# Substitutions in a minibinder against a DUF1579 protein

A phenylalanine on a loop marks one end of the binding site on the target, a DUF1579 domain-containing protein from a Calditrichota bacterium. All structures and binding outcomes described here were computed, and none came from an assay.

Target sequence: MKNLLILLTLIPVFCFAQNKRLSIFDNLVGKTWVAEGVWQNGNPFKQEKTFEYSLDSTIVIANTLGFIDKTQTKFGKRNFGIRQYDKNSDSIRFWEFDVFGGLNTGTVLAEGKNLFYQYEYGGMQLTNMWEFVNDSIYNFKVGIRKNGRWAKLFLNTKFISSE

Starting minibinder, 92 residues: DDDEDEEVKNAEFAFLTNEFIYDVESYVRYNDDVDPEIKALLEELIALAKEFLKNPTPEIQAKILEVIIKLAKALGIDTSNALLKSLLKYKK

In silico complex, binder last:
């Protein structure tokens, strides 16, 4: 009976620390983000994304609708992602599973209101940037980024929220 | 100038090659009884793609394209496929 207070004080402190690390996702959470664009090679890009805090705000879940076939004729559940603060590496890590059986992993960094997903893709070091414009618009860029500059862009589009 | 254009072309080719590898890996993952030749060609393509990142030469690019063409034929991928078309623009 007397020890219940000690357990409660420990649990909330841990949860707050995790949630503050993930607060960089606050503007993304609870909105539906829609993007259409064209890859540099001419192939279409179309996605709808939602983000939510889960497991007492210790993770962010991302769900993506997009093209689910290689001929780009079907639209459906394309990606499921997780973002979590990893105390061992002192970084926000992400895991992005897709409908083709693939898994991309890496880190998420913030600079002001901008988010940078950094990962390896077939030996290439790539960055996906969410560049803040306002609460309803991010520029979304995919490419090779070195020393704060784009060495090469493969995609340059926008995510727009209806809300 | 010309070096910057070549670097951009090499980065695009490497990215497109990785996209093709990803598609073949997906096929191998989700299909039973995949022809051992397809698996061998995939392994060769992965090795060539890694070498291209280290040393992006026309010789390695040509070898990559040869393997991609063999894989496309073995998998029944038509030349109207957008990714394959994009890759074949590098054939010279």
């Amino acid at each position: 009976m007397k020890n219940l207070l000690i357990l409660l004080t420990l649990i909330p402190v841990f949860c707050f620390a995790q949630n503050k690390r993930l607060s960089i996702f606050d503007n993304l959470v609870g909105k539906t983000w829609v993007a259409e664009g064209v890859w540099q090679n001419g192939n279409p890009f179309k996605q709808e994304k939602t983000f939510e805090y889960s497991l007492d705000s210790t993770i962010v879940i991302a769900n993506t609708l997009g093209f689910i076939d290689k001929t780009q004729t079907k639209f459906g559940k394309r990606n499921f992602g997780i973002r979590q603060y990893d105390k061992n590496s002192d970084s926000i890590r992400f895991w992005e599973f897709d409908v083709f059986g693939g898994l991309n992993t890496g880190t998420v960094l913030a600079e002001g209101k901008n988010l940078f997903y950094q990962y390896e893709y077939g030996g290439m070091q790539l960055t996906n940037m969410w560049e803040f414009v306002n609460d309803s618009i991010y520029n979304f860029k995919v490419g090779i980024r070195k020393n704060g500059r784009w060495a090469k862009l493969f995609l340059n589009t926008k995510f727009i929220s209806s809300e | 100038d010309d070096d910057e254009d070549e670097e951009v072309k090499n980065a695009e080719f490497a990215f497109l090659t990785n996209e093709f590898i990803y598609d073949v890996e997906s096929y191998v993952r989700y299909n039973d009884d995949v022809d051992p030749e397809i698996k061998a060609l995939l392994e060769e393509l992965i090795a060539l793609a890694k070498e291209f990142l280290k040393n992006p030469t026309p010789e390695i690019q040509a070898k990559i394209l040869e393997v991609i063409i063999k894989l496309a034929k073995a998998l029944g991928i038509d030349t109207s496929n957008a990714l394959l078309k994009s890759l074949l623009k590098y054939k010279k």

The binder's first helix ran from target Lys152, past Met124 and Tyr121, to that loop residue, Phe100. Each candidate was made from, and compared with, the best design so far, called the parent sequence.

## 1. Arg29 to Glu, Tyr30 to Glu

With Arg29 to Glu and Tyr30 to Glu, the modelled interface deteriorated sharply. Arg29 had hydrogen-bonded to the backbone of target Phe100 and Gly101, and Tyr30 had rested against both. The candidate could not be placed reliably, but two carboxylates probably suited this largely nonpolar patch poorly.

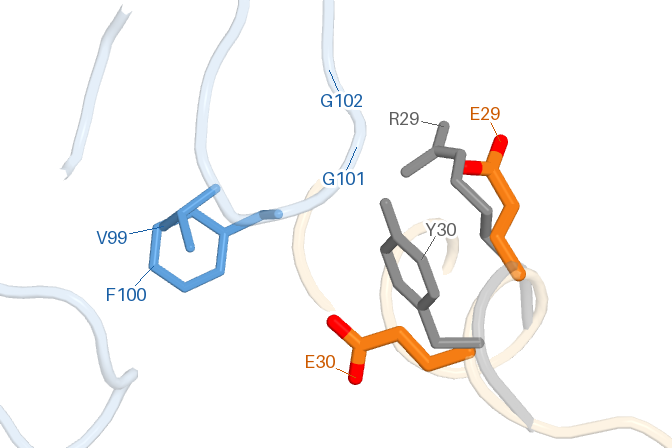
Arg29 to Glu and Tyr30 to Glu are overlaid on the parent's pose near target Phe100 and Gly101, with old side chains gray, new ones orange and target residues blue. Only one of the repeated predictions is pictured each time, with dashes for its possible hydrogen bonds; the text goes by what most predictions agree on, which may be fewer bonds.

## 2. Glu19 to Gln, Tyr30 to Leu

Glu19 to Gln and Tyr30 to Leu made the modelled interaction stronger, and both were kept. Neutral Gln19 stayed against target Tyr121 but hydrogen-bonded to Asn41 instead. Leu30 preserved nonpolar contact with target Phe100, while binder Phe15 gained contact with target Trp39. Neither substitution was tested alone.

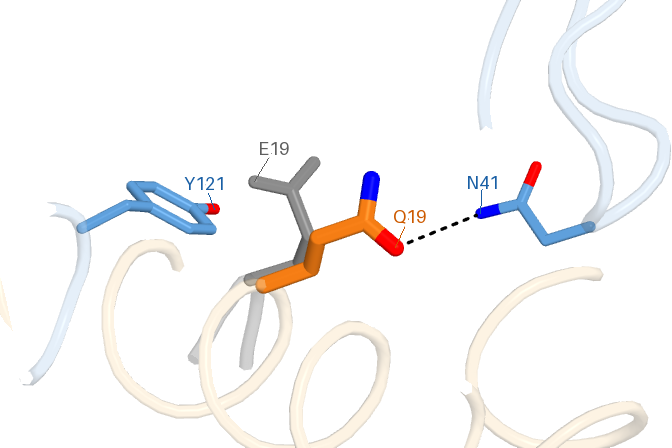
Glu19 to Gln is shown with target Asn41 and Tyr121.

## 3. Asn18 to Val, Ser26 to Gln

After Asn18 to Val and Ser26 to Gln, the modelled interaction got much weaker. Valine reached target Met124, but its nonpolar side chain could not replace the asparagine's hydrogen bonds to the backbone of Tyr121 and Gly122. Gln26 bonded to target Lys70 and leaned on Phe100, so the decline came despite new contacts.

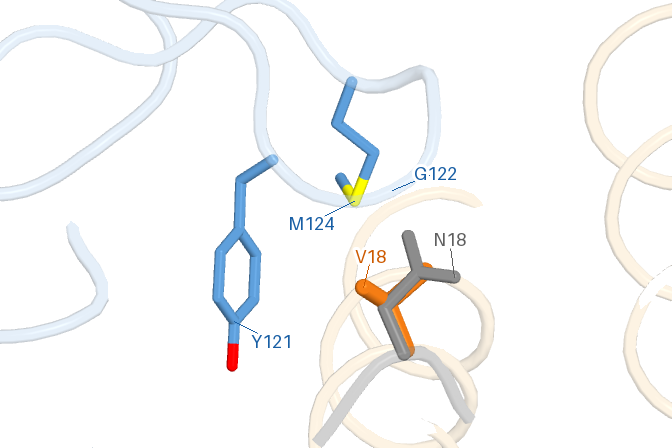
Asn18 to Val appears beside target Tyr121, Gly122 and Met124.

## 4. Ser26 to Gln

Ser26 to Gln alone also left the modelled interaction much weaker. Serine had only grazed target Lys70 and Phe100, whereas glutamine lay against Phe100, so the contacts did not explain the loss. The previous result therefore could not be pinned on Val18.

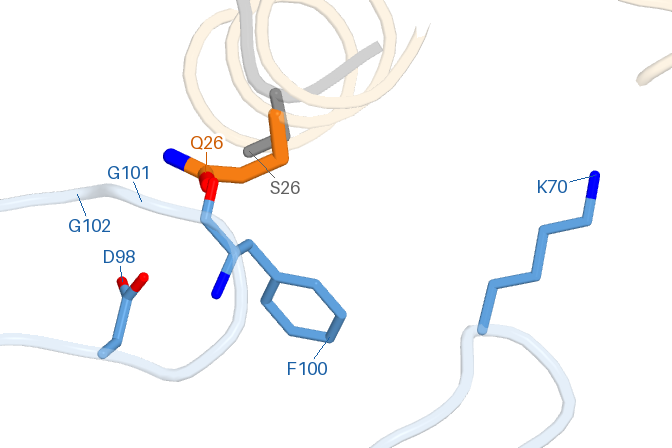
Ser26 to Gln is drawn near target Lys70 and Phe100.

## 5. Val8 to Leu, Leu53 to Val

The modelled interface deteriorated with Val8 to Leu and Leu53 to Val. Leu8 largely lost the valine's contact with target Lys152, while Val53, on the second helix, still met target Gly123 and Met124. Binder Arg29 also lost its hydrogen bond to target Gly101. Either substitution could have been responsible.

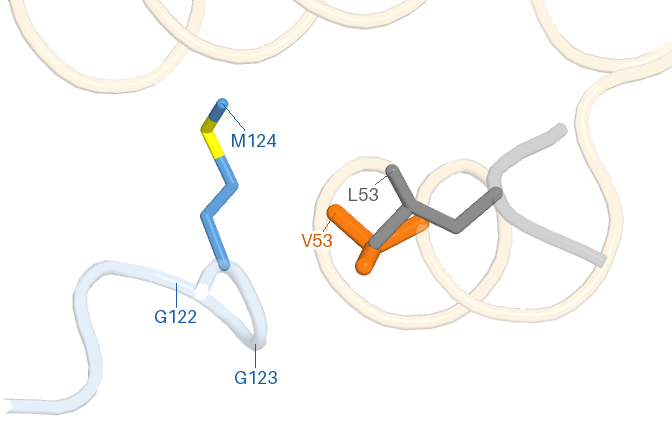
Leu53 to Val is shown with target Gly123 and Met124.

## 6. Arg29 to Tyr

Arg29 to Tyr improved the modelled interface and entered the parent sequence. Tyrosine gave up the arginine's backbone hydrogen bonds but covered target Phe100 as well as Gly101, suggesting that a flat ring suited this surface. Binder Tyr22 also gained a hydrogen bond to target Arg78 and packing against Asp98, and binder Ser26 bonded to target Lys70.

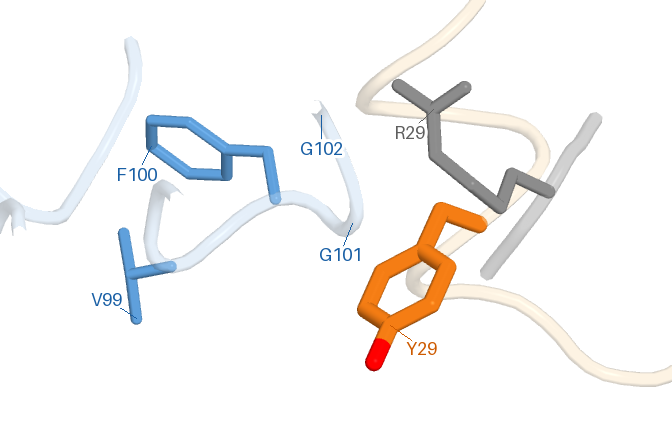
Arg29 to Tyr appears beside target Phe100 and Gly101.

## 7. Val8 to Ile

Val8 to Ile left the modelled interface essentially unchanged, and valine stayed. Isoleucine only brushed target Ala151 and Lys152, so the valine's closer contact with Lys152 seemed to matter little.

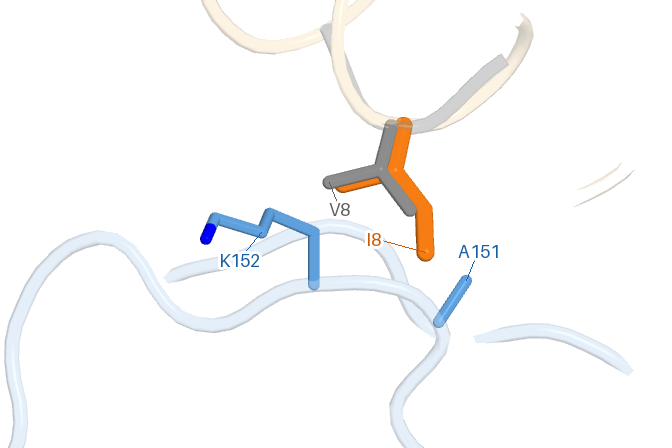
Val8 to Ile is drawn with target Ala151 and Lys152.

## 8. Tyr29 to Leu, Leu30 to Tyr

When Tyr29 to Leu was paired with Leu30 to Tyr, the modelled interface deteriorated greatly. Tyr30 hydrogen-bonded to the target backbone from Val99 to Gly101, but Leu29 scarcely reached Phe100 or Gly101. Binder Tyr22 lost the contacts it had gained in candidate 6, consistent with a supporting role for the ring at position 29.

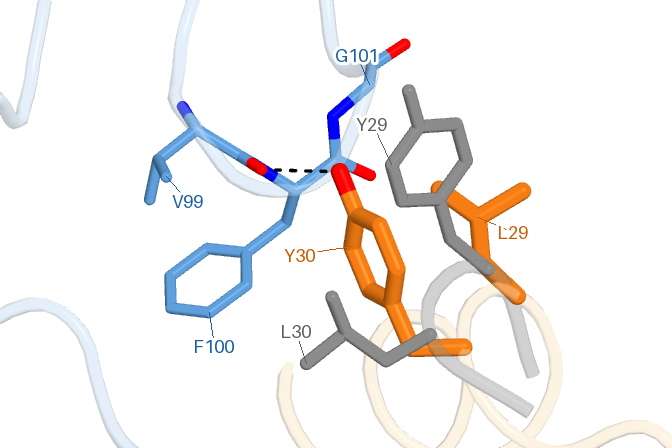
Tyr29 to Leu and Leu30 to Tyr are shown with target Val99, Phe100 and Gly101.

## 9. Asn18 to Gln, Asp23 to Tyr

Asn18 to Gln with Asp23 to Tyr gave a far weaker modelled interaction. Gln18 retained an amide but lost the bonds to the backbone of target Tyr121 and Gly122, perhaps because it was too long. Tyr23 still touched target Lys70 but lacked the charge for the aspartate's salt bridge.

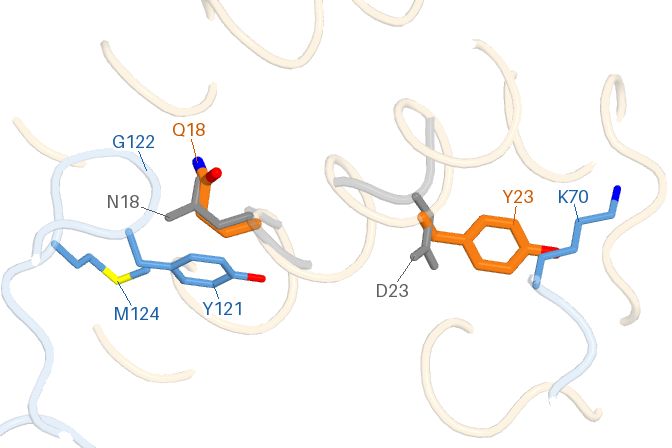
Asn18 to Gln and Asp23 to Tyr appear with target Lys70, Tyr121 and Gly122.

## 10. Gln19 to Arg, Leu83 to Arg

Following Gln19 to Arg and Leu83 to Arg, the modelled interface deteriorated markedly. Arg19 lay against target Trp39 and Tyr121 without the glutamine's hydrogen bond to Asn41. On the fourth helix, Arg83 met target Asn43, which leucine had only skimmed. Neither arginine formed a salt bridge, so their charges may have gone uncompensated.

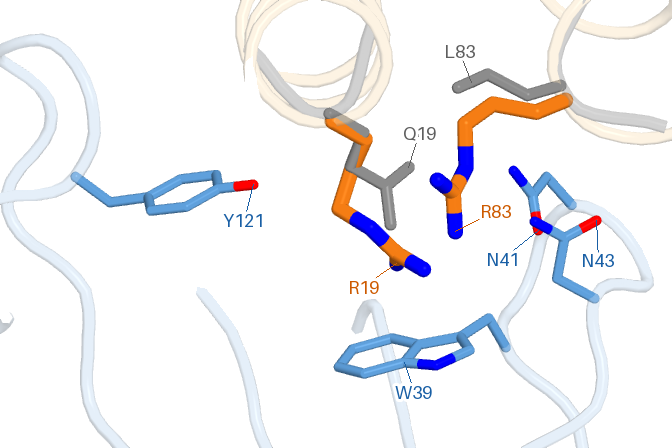
Gln19 to Arg and Leu83 to Arg are drawn with target Trp39, Asn41, Asn43 and Tyr121.

## 11. Leu30 to Pro

Leu30 to Pro made the modelled interaction much weaker. Contact with target Phe100 disappeared at this position, and binder Ala14, Asn18 and Tyr22 each lost an interaction too. Proline lacks the backbone hydrogen that helices use for bonding, so it may have disturbed how the first helix sat.

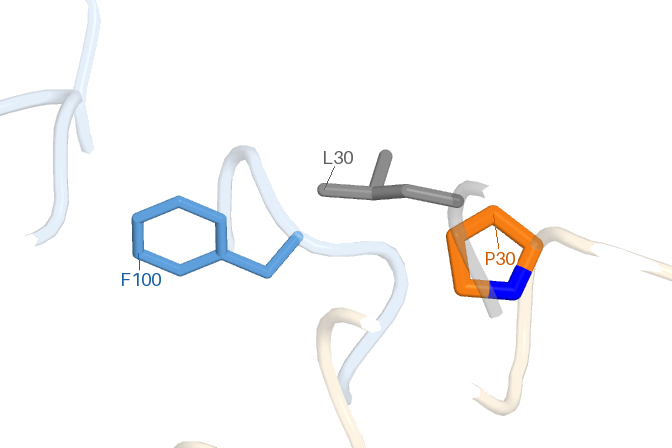
Leu30 to Pro is shown near target Phe100, with the parent overlaid on the new pose.

## 12. Leu16 to Asn, Glu25 to Lys

With Leu16 to Asn and Glu25 to Lys, the modelled interface improved, and both were carried forward. Asn16 kept the leucine's contact with target Asn41 and added a hydrogen bond to it. This polar pairing was a plausible cause, though position 25, without lasting target contact before or after, could have acted indirectly. Binder Ala82 gained contact with target Gly42, while binder Asp23 and Ser26 lost their bonds to target Lys70.

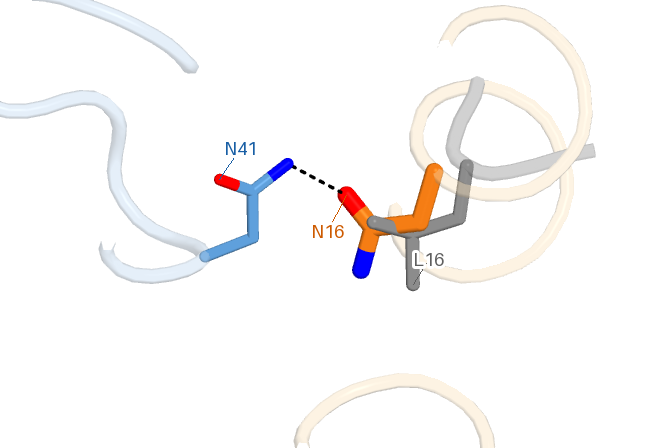
Leu16 to Asn appears beside target Asn41.

## 13. Tyr22 to Arg

Tyr22 to Arg weakened the modelled interaction. Tyrosine had hydrogen-bonded to target Arg78 and Asp98 while resting on Phe100. Arginine instead brought a positive charge close to Arg78, probably causing repulsion, and binder Asn18 lost its bonds to the target backbone.

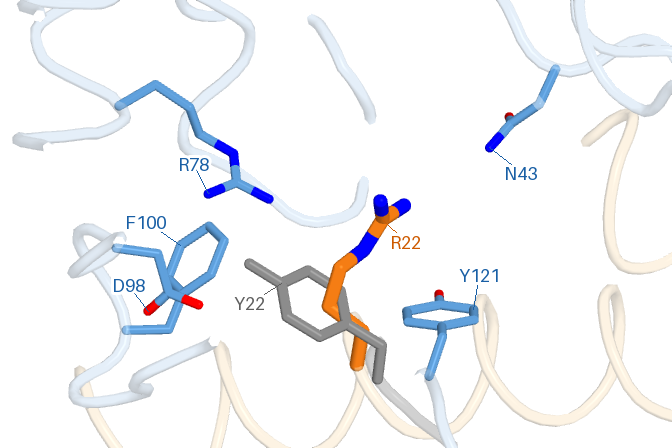
Tyr22 to Arg is drawn with target Arg78, Asp98 and Phe100.

## 14. Asp23 to Leu

After Asp23 to Leu, the modelled interaction stayed about the same, and aspartate was retained. Leucine reached target Lys70 and Gln72, whereas aspartate no longer had a steady partner. Losses elsewhere, including the hydrogen bond from binder Glu12 to target Gln40, may have offset this.

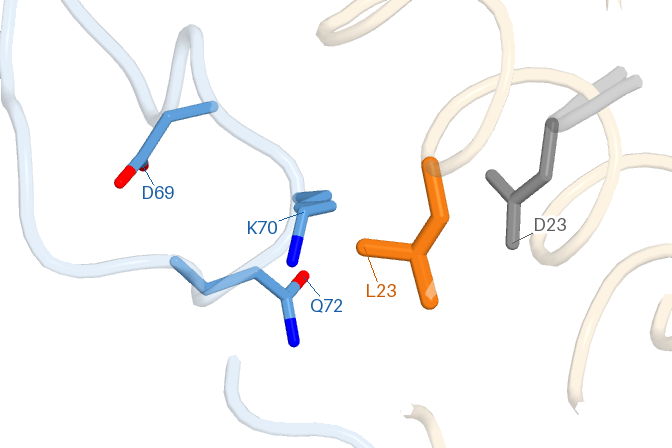
Asp23 to Leu is shown near target Lys70 and Gln72.

## 15. Phe15 to Val, Leu75 to Phe

Phe15 to Val and Leu75 to Phe caused the modelled interface to deteriorate severely. Phe15 had nestled among target Trp39, Tyr121, Met124, Leu126 and Phe154. Valine lost Trp39 and probably filled this hydrophobic cluster less well. On the third helix, Leu75 had hardly touched the target and Phe75 made no lasting contact, though an effect on the fold remained possible.

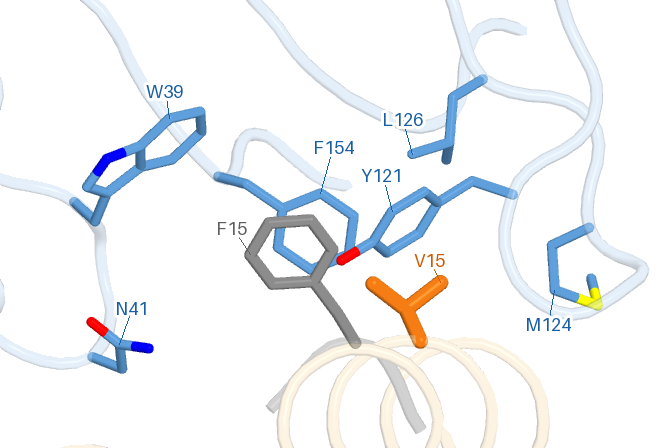
Phe15 to Val appears among target Trp39, Tyr121, Met124, Leu126 and Phe154.

## 16. Ser26 to Trp

With Ser26 to Trp, the modelled interaction got weaker. Tryptophan kept the serine's contact with target Phe100 and extended to Ile68, Asp69 and Lys70, which left the loss unexplained. As with glutamine, added contact here did not help.

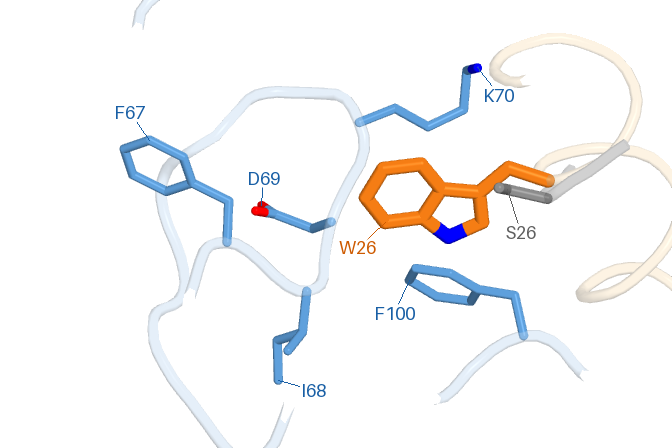
Ser26 to Trp is drawn with target Ile68, Asp69, Lys70 and Phe100.

## The final design and what the target favors

Candidate 12 was the best overall, combining Leu16 to Asn, Glu19 to Gln, Glu25 to Lys, Arg29 to Tyr and Tyr30 to Leu. Its modelled interface was confidently predicted and greatly improved over the start.

Final sequence: DDDEDEEVKNAEFAFNTNQFIYDVKSYVYLNDDVDPEIKALLEELIALAKEFLKNPTPEIQAKILEVIIKLAKALGIDTSNALLKSLLKYKK

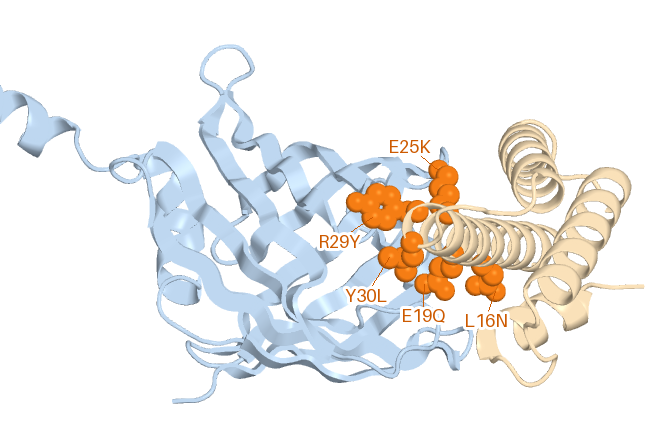
The final complex is shown with the target pale blue, the binder pale orange and side chains that differ from the start as orange spheres.

The predictions favored an interface carried by the first helix, with two nonpolar anchors. Binder Phe15 occupied the cluster around target Trp39 and Tyr121, while binder Tyr22, Tyr29 and Leu30 gathered around target Phe100. Tyr29 was the only gain isolated by a single substitution.

Between the anchors, they favored neutral hydrogen-bonding side chains on the binder: Asn16 and Gln19 for target Asn41, Asn18 for the backbone of target Tyr121 and Gly122, and Tyr22 for target Arg78 and Asp98. Evidence for positions 15, 16, 18 and 19 came only from paired substitutions.

The predictions disfavored arginine at binder position 22, glutamine or tryptophan in place of the small Ser26, proline at 30, paired glutamates at 29 and 30, and paired arginines at 19 and 83.